A phenylalanine sits near the end of a helix on our target, and aromatic side chains from the binder gather around it. The target is a RelE/ParE family toxin from a type II toxin-antitoxin system of Alphaproteobacteria, and its partner here is a three-helix minibinder of 65 residues.

Here is the target: MTTPLKILNAVFYVTKTDKRPVREWLMDLSREDRRTIGEDIATLEFSWPVGKPRCSPIAGVTGLYEVRSNISSGRIARVLFVLIGSQMVLLHGFVKKTQKTPSKELDLAKSRMKEVKRHET

And here is the starting design: MKLSPEEQLLQLILEDPELKKAFNSTFLMFLPDFENVDESSPEFIAAQREFFRRFARKYYRENYQ

Predicted complex (target, then binder):
């Protein structure tokens, strides 16, 4: 039996005022839904790369990915993240039943991704 | 009865301190009020083990099944 290895390390995006919007969003969800999202993120940490339907790159946005979780009441939680080395930086979370990521959510994640990449460079 | 693959993974996580630490760090990210959590409490241990167990089942389903 092969010992699983943590390939990625999930971290929360942190604002200039030391807030963690994805964490705050998670704490507003039910315990069960938060647990489901956490398990899916852990799967990415130990099994990367992970493809559809769980995780996919965002078309037209280099470096941006989405992880999808089937949560209660038939909803889909989506967390947008960027990879910086071995870190998966969780940028933005939202719940939508639609297949397409709304442009407003995408624009927010892109803005945070640019901020994170500037700090890395 | 022989342990299932997911039960074997669960035992490995619980028995290997470095592996347990790695899984626990992710578990803690998703807990409310983790700075006030008593990690020796039965409630914490039960929740932690359920998280590890659910992960082990998903891991095998997505990588080996």
């Amino acid at each position: 039996m092969t010992t699983p290895l943590k390939i990625l390390n999930a971290v929360f995006y942190v604002t200039k005022t030391d807030k963690r919007p994805v964490r705050e969003w998670l704490m507003d969800l039910s315990r069960e839904d938060r647990r489901t999202i956490g398990e899916d993120i852990a799967t990415l940490e130990f099994s990367w790369p992970v493809g559809k339907p769980r995780c996919s790159p965002i078309a037209g946005v280099t470096g941006l990915y989405e992880v999808r979780s089937n949560i209660s009441s038939g909803r889909i939680a989506r967390v947008l993240f960027v990879l910086i080395g071995s870190q998966m930086v969780l940028l933005h979370g939202f719940v939508k039943k639609t297949q397409k990521t709304p442009s407003k959510e995408l624009d927010l994640a892109k803005s945070r991704m640019k901020e994170v990449k500037r700090h890395e460079t | 009865m022989k342990l299932s693959p997911e039960e074997q993974l669960l035992q490995l996580i619980l028995e290997d301190p470095e592996l347990k630490k790695a899984f626990n760090s992710t578990f803690l990210m998703f807990l409310p009020d983790f700075e006030n959590v008593d990690e020796s409490s039965p409630e914490f241990i039960a929740a932690q083990r359920e998280f590890f167990r659910r992960f082990a089942r998903k891991y095998y389903r997505e990588n080996y099944q």

That phenylalanine is the target's Phe46. The same helix carries Arg31, Arg34 and Arg35, then Glu39 and Asp40, so the site has basic, acidic and hydrophobic stretches. Every structure here is computed, and every change in binding is a model's estimate rather than a measurement.

Each step edits the binder and compares the result with the baseline, meaning the best design so far.

## Step 1: Leu19 to Ile

The thing to know about Leu19 to Ile is that it leaves predicted binding about where it was. In the binder's second helix, leucine rests against target Pro4, while isoleucine meets Thr3 instead. That looks like an even trade, and we keep leucine.

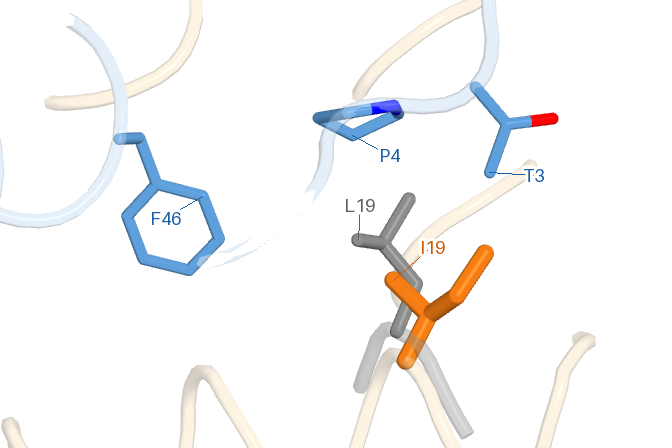
Leu19 to Ile, with the old side chain in gray, the new one in orange, and target Thr3, Pro4 and Phe46 in blue. Throughout, dashed lines are the polar contacts of just the one model drawn; the text goes by what most predictions agree on, which may be fewer bonds.

## Step 2: Asp33 to Glu

Relative to the baseline, Asp33 to Glu is predicted to bind far better. The aspartate, in the loop after the second helix, only grazes target Arg23. Glutamate lies against target Arg31 and forms salt bridges with Arg31 and Arg34, while binder Leu31 and Phe34 also settle against Arg31. In this setting, the extra methylene seems to help the charge reach the arginines. Glu33 joins the baseline.

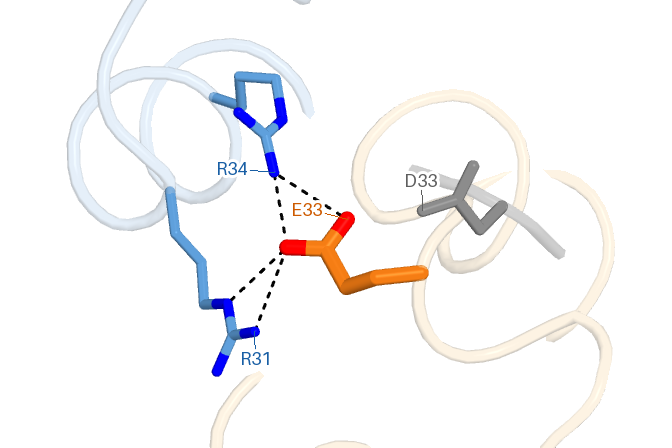
Asp33 to Glu, beside target Arg31 and Arg34.

## Step 3: Glu33 to Ile, Arg54 to Lys

With Glu33 to Ile and Arg54 to Lys, modelled affinity comes out far behind the baseline. Isoleucine still touches target Arg31 but cannot form the loop's salt bridges. In the third helix, lysine loses the arginine's bridges to target Glu32 and Glu39 and its hydrogen bond to Thr36. Losing the loop's charge is a plausible cause, though we cannot separate the edits. Neither stays.

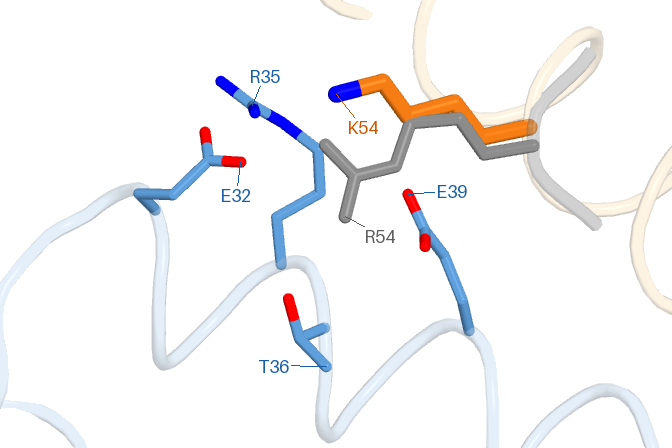
Arg54 to Lys, with target Glu32, Arg35, Thr36 and Glu39.

## Step 4: Leu12 to Tyr, Thr26 to Met

Consider Leu12 to Tyr with Thr26 to Met. Predicted affinity is lowered. In the first helix, tyrosine touches target Thr3 just as leucine does. In the second, methionine reaches target Lys6 and Phe46 but gives up threonine's hydrogen bond to Glu45, and binder Ala22 loses its backbone hydrogen bond to target Lys6. The added bulk may not repay those polar losses, and we drop the pair.

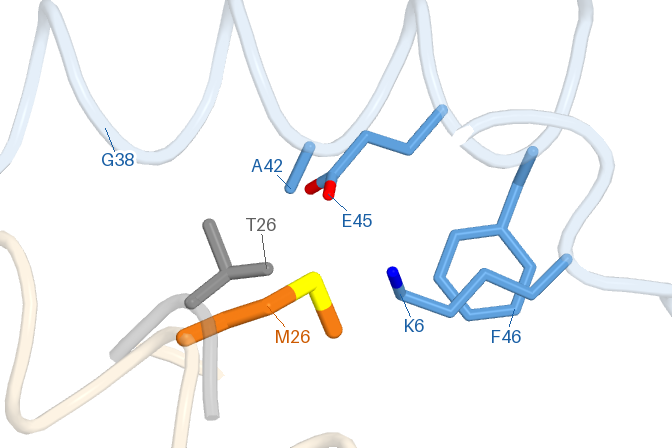
Thr26 to Met, among target Lys6, Ala42, Glu45 and Phe46.

## Step 5: Phe23 to Trp

Here is the call for Phe23 to Trp: predicted binding is down. The larger ring, on the second helix, keeps target Phe46 and adds Ala42, but binder Leu19 comes away from target Pro4 and Phe46. Tryptophan may be crowding this hydrophobic cluster, so the baseline stands.

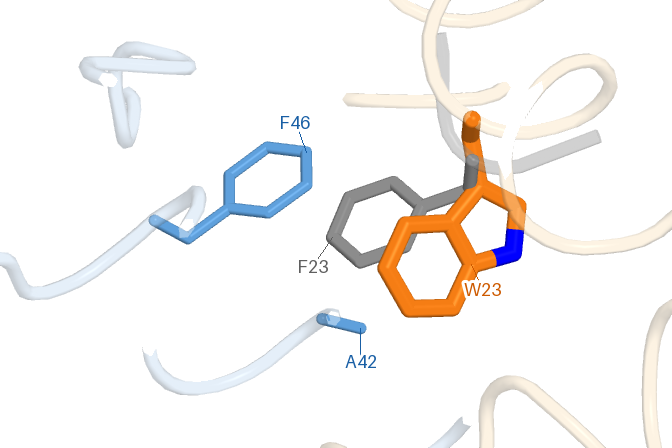
Phe23 to Trp, next to target Ala42 and Phe46.

## Step 6: Phe34 to Glu, Pro42 to Glu

What to know about Phe34 to Glu with Pro42 to Glu is that the pair greatly weakens the modelled interaction. In the binder's loop, both position 34 and Leu31 lose their hold on target Arg31. Position 42, in the third helix, has no lasting target contact either way. The ring may support the loop, and proline may shape the backbone, but their shares are unknown. We keep neither edit.

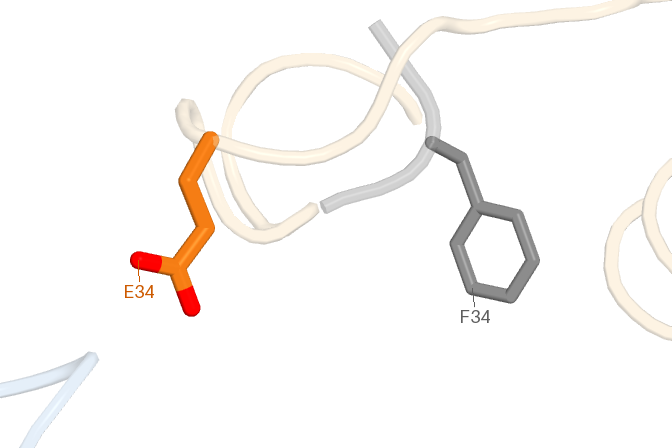
Phe34 to Glu, with the old binder superimposed on the new pose and no target residue near enough to draw.

## Step 7: Phe55 to His

Relative to the baseline, Phe55 to His is expected to bind worse. From the third helix, phenylalanine covers target Ala42, Thr43 and Phe46, whereas histidine retains only Phe46. A smaller, more polar ring appears to suit this largely nonpolar surface poorly. Phe55 stays.

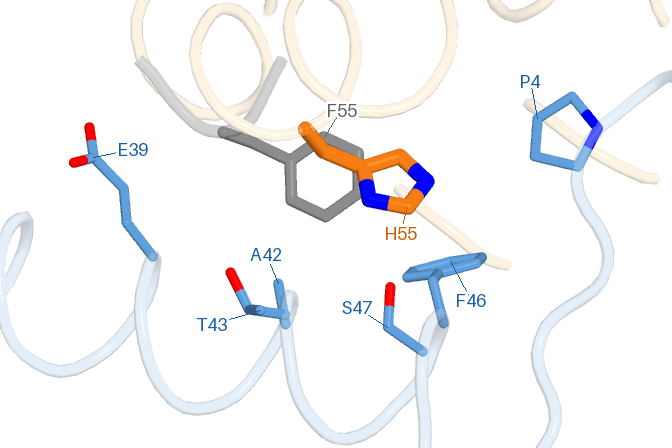
Phe55 to His, facing target Ala42, Thr43 and Phe46.

## Step 8: Arg61 to Ala

The computed affinity of the Arg61 to Ala variant comes out about even with the baseline. This third-helix arginine sits near the target's Arg54, positive against positive. Alanine removes that pairing and makes no stable contact of its own, which suggests the repulsion costs little. The baseline is unchanged.

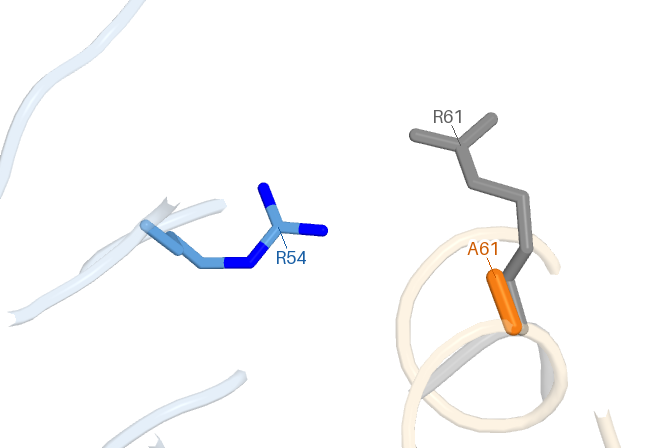
Arg61 to Ala, near target Arg54.

## Step 9: Leu19 to Pro, Glu33 to Asp

Now consider Leu19 to Pro with Glu33 to Asp. Predicted affinity is sharply lowered. Proline trades target Pro4 and Phe46 for Thr3 and, lacking a backbone amide hydrogen, may also disturb the second helix. Aspartate keeps the salt bridge to target Arg31 but loses Arg34. Either edit could contribute, and neither goes forward.

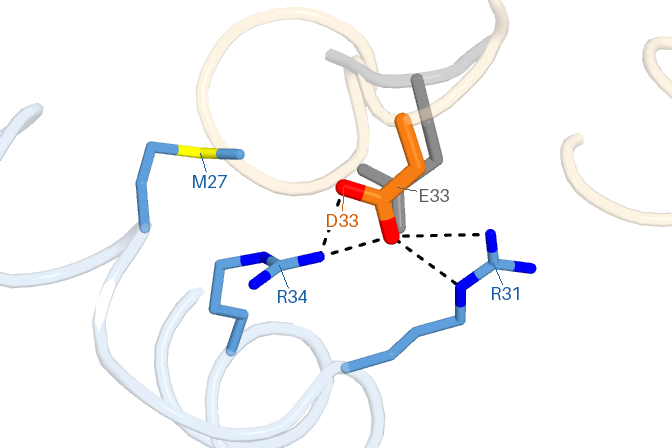
Glu33 to Asp, with target Met27, Arg31 and Arg34.

## Step 10: Arg54 to Gly

The call for Arg54 to Gly is that predicted binding is up. This is surprising, because the binder gives up salt bridges to target Glu32 and Glu39, and glycine is usually unfavorable in a helix. But the arginine also sits close to the target's positive Arg35. With it gone, binder Glu50 pairs with Arg35, and binder Lys58 lies against target Asp40. Those neighbors may gain more than the arginine supplies. Gly54 enters the baseline.

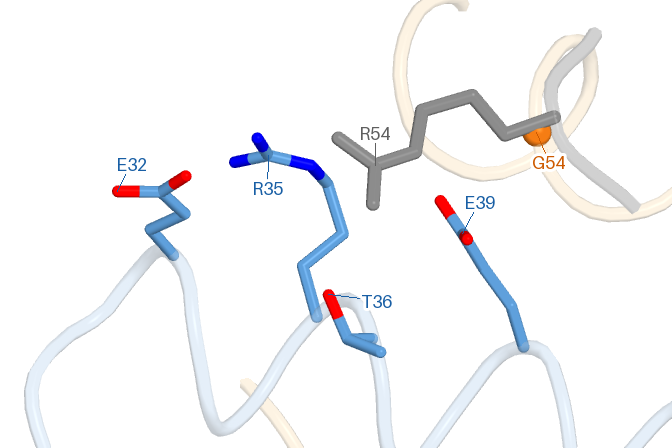
Arg54 to Gly, opposite target Glu32, Arg35, Thr36 and Glu39.

## Step 11: Glu33 to Asp

The thing to know about Glu33 to Asp, now on its own, is that it leaves the predicted interaction much the same. With Gly54 in place, either acid bridges to target Arg31 and Arg34. So the advantage of length in step 2 seems to depend on the surrounding design, and suspicion in step 9 shifts toward proline without being settled. We keep Glu33.

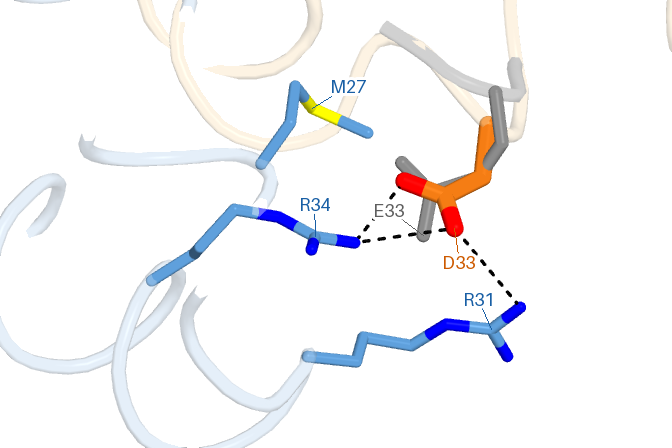
Glu33 to Asp, alongside target Met27, Arg31 and Arg34.

## Step 12: Phe23 to Val, Arg61 to Glu

Against the baseline, Phe23 to Val with Arg61 to Glu is predicted to bind far better. Valine still touches target Phe46, while binder Ala22 gains packing against target Lys6, and binder Phe51 against target Ala42. Glu61 forms a salt bridge with target Arg54. A closer fit and a complementary charge may both help, but neither is tested alone. Both edits join the baseline.

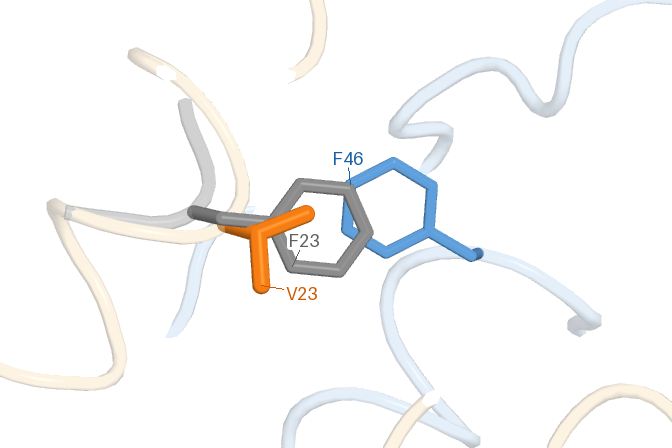
Phe23 to Val, beside target Phe46.

## Step 13: Leu9 to Phe, Val23 to Leu

For Leu9 to Phe with Val23 to Leu, modelled affinity comes out roughly level. Position 9, in the first helix, still lies against target Met1 and Pro4, and position 23 still meets Phe46. These hydrophobic replacements appear to do the same jobs, so we stay with the baseline.

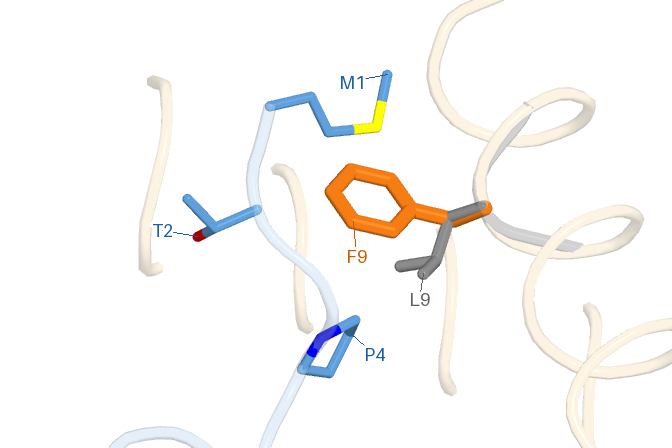
Leu9 to Phe, by target Met1, Thr2 and Pro4.

## Step 14: Tyr64 to Met

Take Tyr64 to Met. Expected affinity is neither clearly raised nor lowered. At the end of the third helix, tyrosine only brushes target Met1 and Thr2, and methionine finds no consistent partner. There seems little to lose here, and Tyr64 remains.

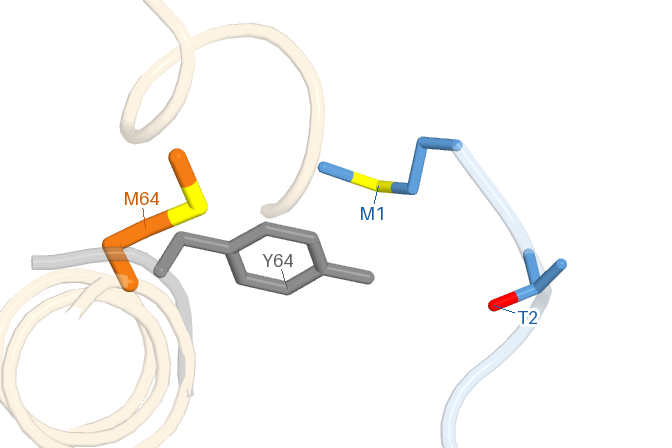
Tyr64 to Met, near target Met1 and Thr2.

## Step 15: Glu50 to Ile, Glu61 to Ser

Here is the call for Glu50 to Ile with Glu61 to Ser: computed binding is essentially flat. The third helix loses salt bridges to target Arg35 and Arg54, although isoleucine still leans on Arg35. The contacts do not explain why this costs so little, and it cautions us against crediting earlier gains to those bridges. The baseline holds.

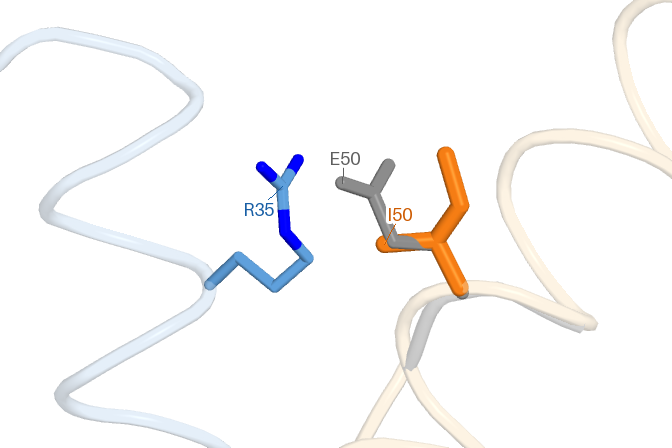
Glu50 to Ile, against target Arg35.

## Step 16: Phe51 to Asn, Lys58 to Asp

The point about Phe51 to Asn with Lys58 to Asp is that together they greatly weaken predicted binding. Both sit on the third helix. Asparagine gives up the ring's packing across target Gly38, Glu39 and Ala42. Lysine bridges to target Glu39 and Asp40, whereas aspartate puts a negative charge beside them, though it does pair with target Arg54. Lost packing and repulsion are both plausible causes, and we discard the pair.

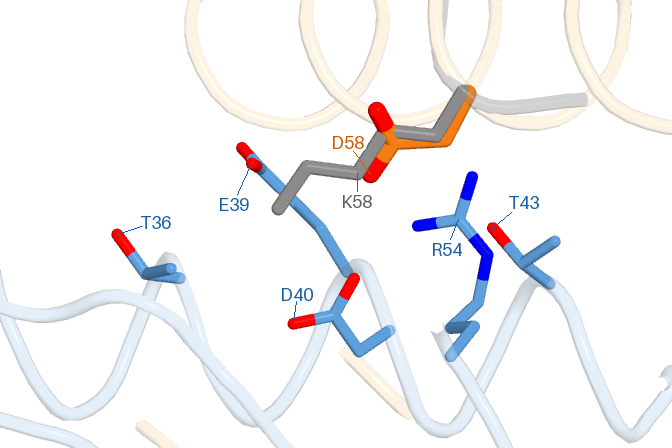
Lys58 to Asp, among target Glu39, Asp40, Thr43 and Arg54.

## Step 17: Lys58 to Arg

Relative to the baseline, Lys58 to Arg is predicted to bind about the same. Arginine preserves the salt bridges to target Glu39 and Asp40 while losing a hydrogen bond to the backbone of Thr36. Positive charge seems to matter more than which side chain carries it. Lys58 stays.

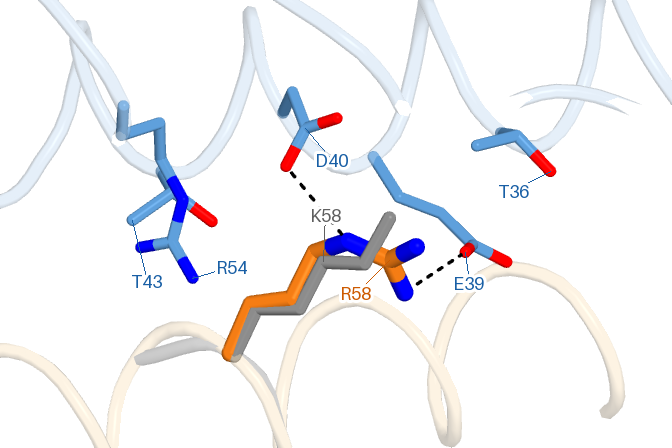
Lys58 to Arg, with target Thr36, Glu39, Asp40 and Arg54.

## Step 18: Glu62 to Val

The predicted affinity of the Glu62 to Val variant comes out about even. Late in the third helix, valine keeps contact with target Thr43 and Val50 and replaces the salt bridge to target Arg54 with simple packing. The charge looks dispensable, and the baseline is unchanged.

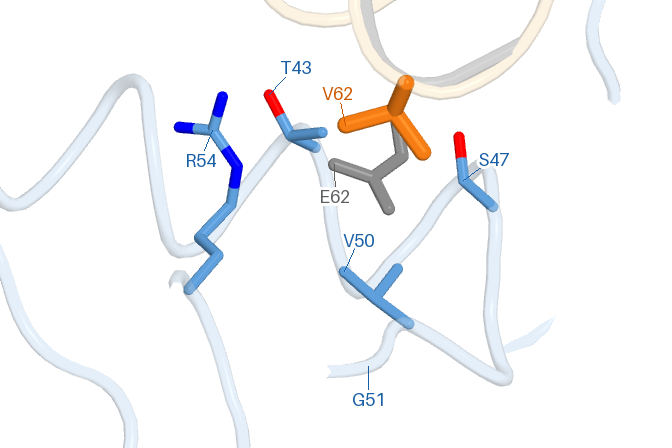
Glu62 to Val, near target Thr43, Val50 and Arg54.

## What this target wants

The best design overall comes from step 12. It carries Phe23 to Val, Asp33 to Glu, Arg54 to Gly and Arg61 to Glu, and it is predicted to bind far better than the start, with a confidently modelled interface.

Here is its sequence: MKLSPEEQLLQLILEDPELKKAVNSTFLMFLPEFENVDESSPEFIAAQREFFRGFARKYYEENYQ

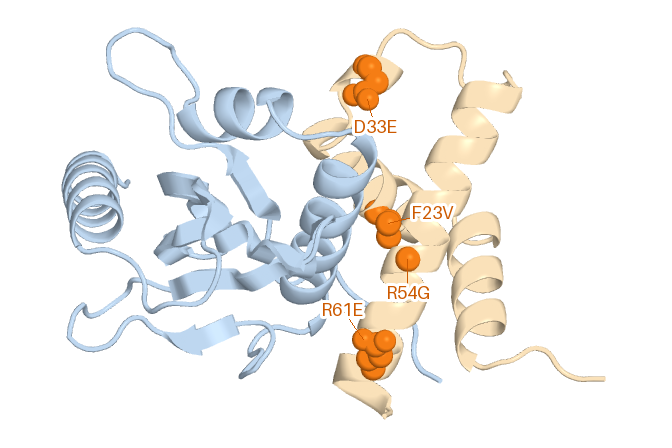
The final complex, with the target in pale blue, the binder in pale orange, and side chains that differ from the start as orange spheres.

The predictions favor a hydrophobic cluster around target Phe46, built from binder Leu19, Val23, Phe55 and Tyr59. Valine or leucine serves at position 23, while tryptophan there, or histidine at 55, fares worse. Binder Phe51 and Phe30 extend the packing along the target helix, although Phe30 is never varied, and binder Thr26 supplies a hydrogen bond to target Glu45.

Around that core, they favor an acid at binder position 33 for target Arg31 and Arg34, with glutamate the more dependable choice and the binder's Phe34 ring beside it. They also favor lysine or arginine at 58 for target Glu39 and Asp40, and glycine over arginine at 54, near target Arg35. The acids at binder positions 50, 61 and 62 look replaceable.

Finally, they argue against proline at binder position 19, methionine at 26, isoleucine at 33, asparagine at 51, and acids at 34 or 58, though each of those warnings rests on a paired edit.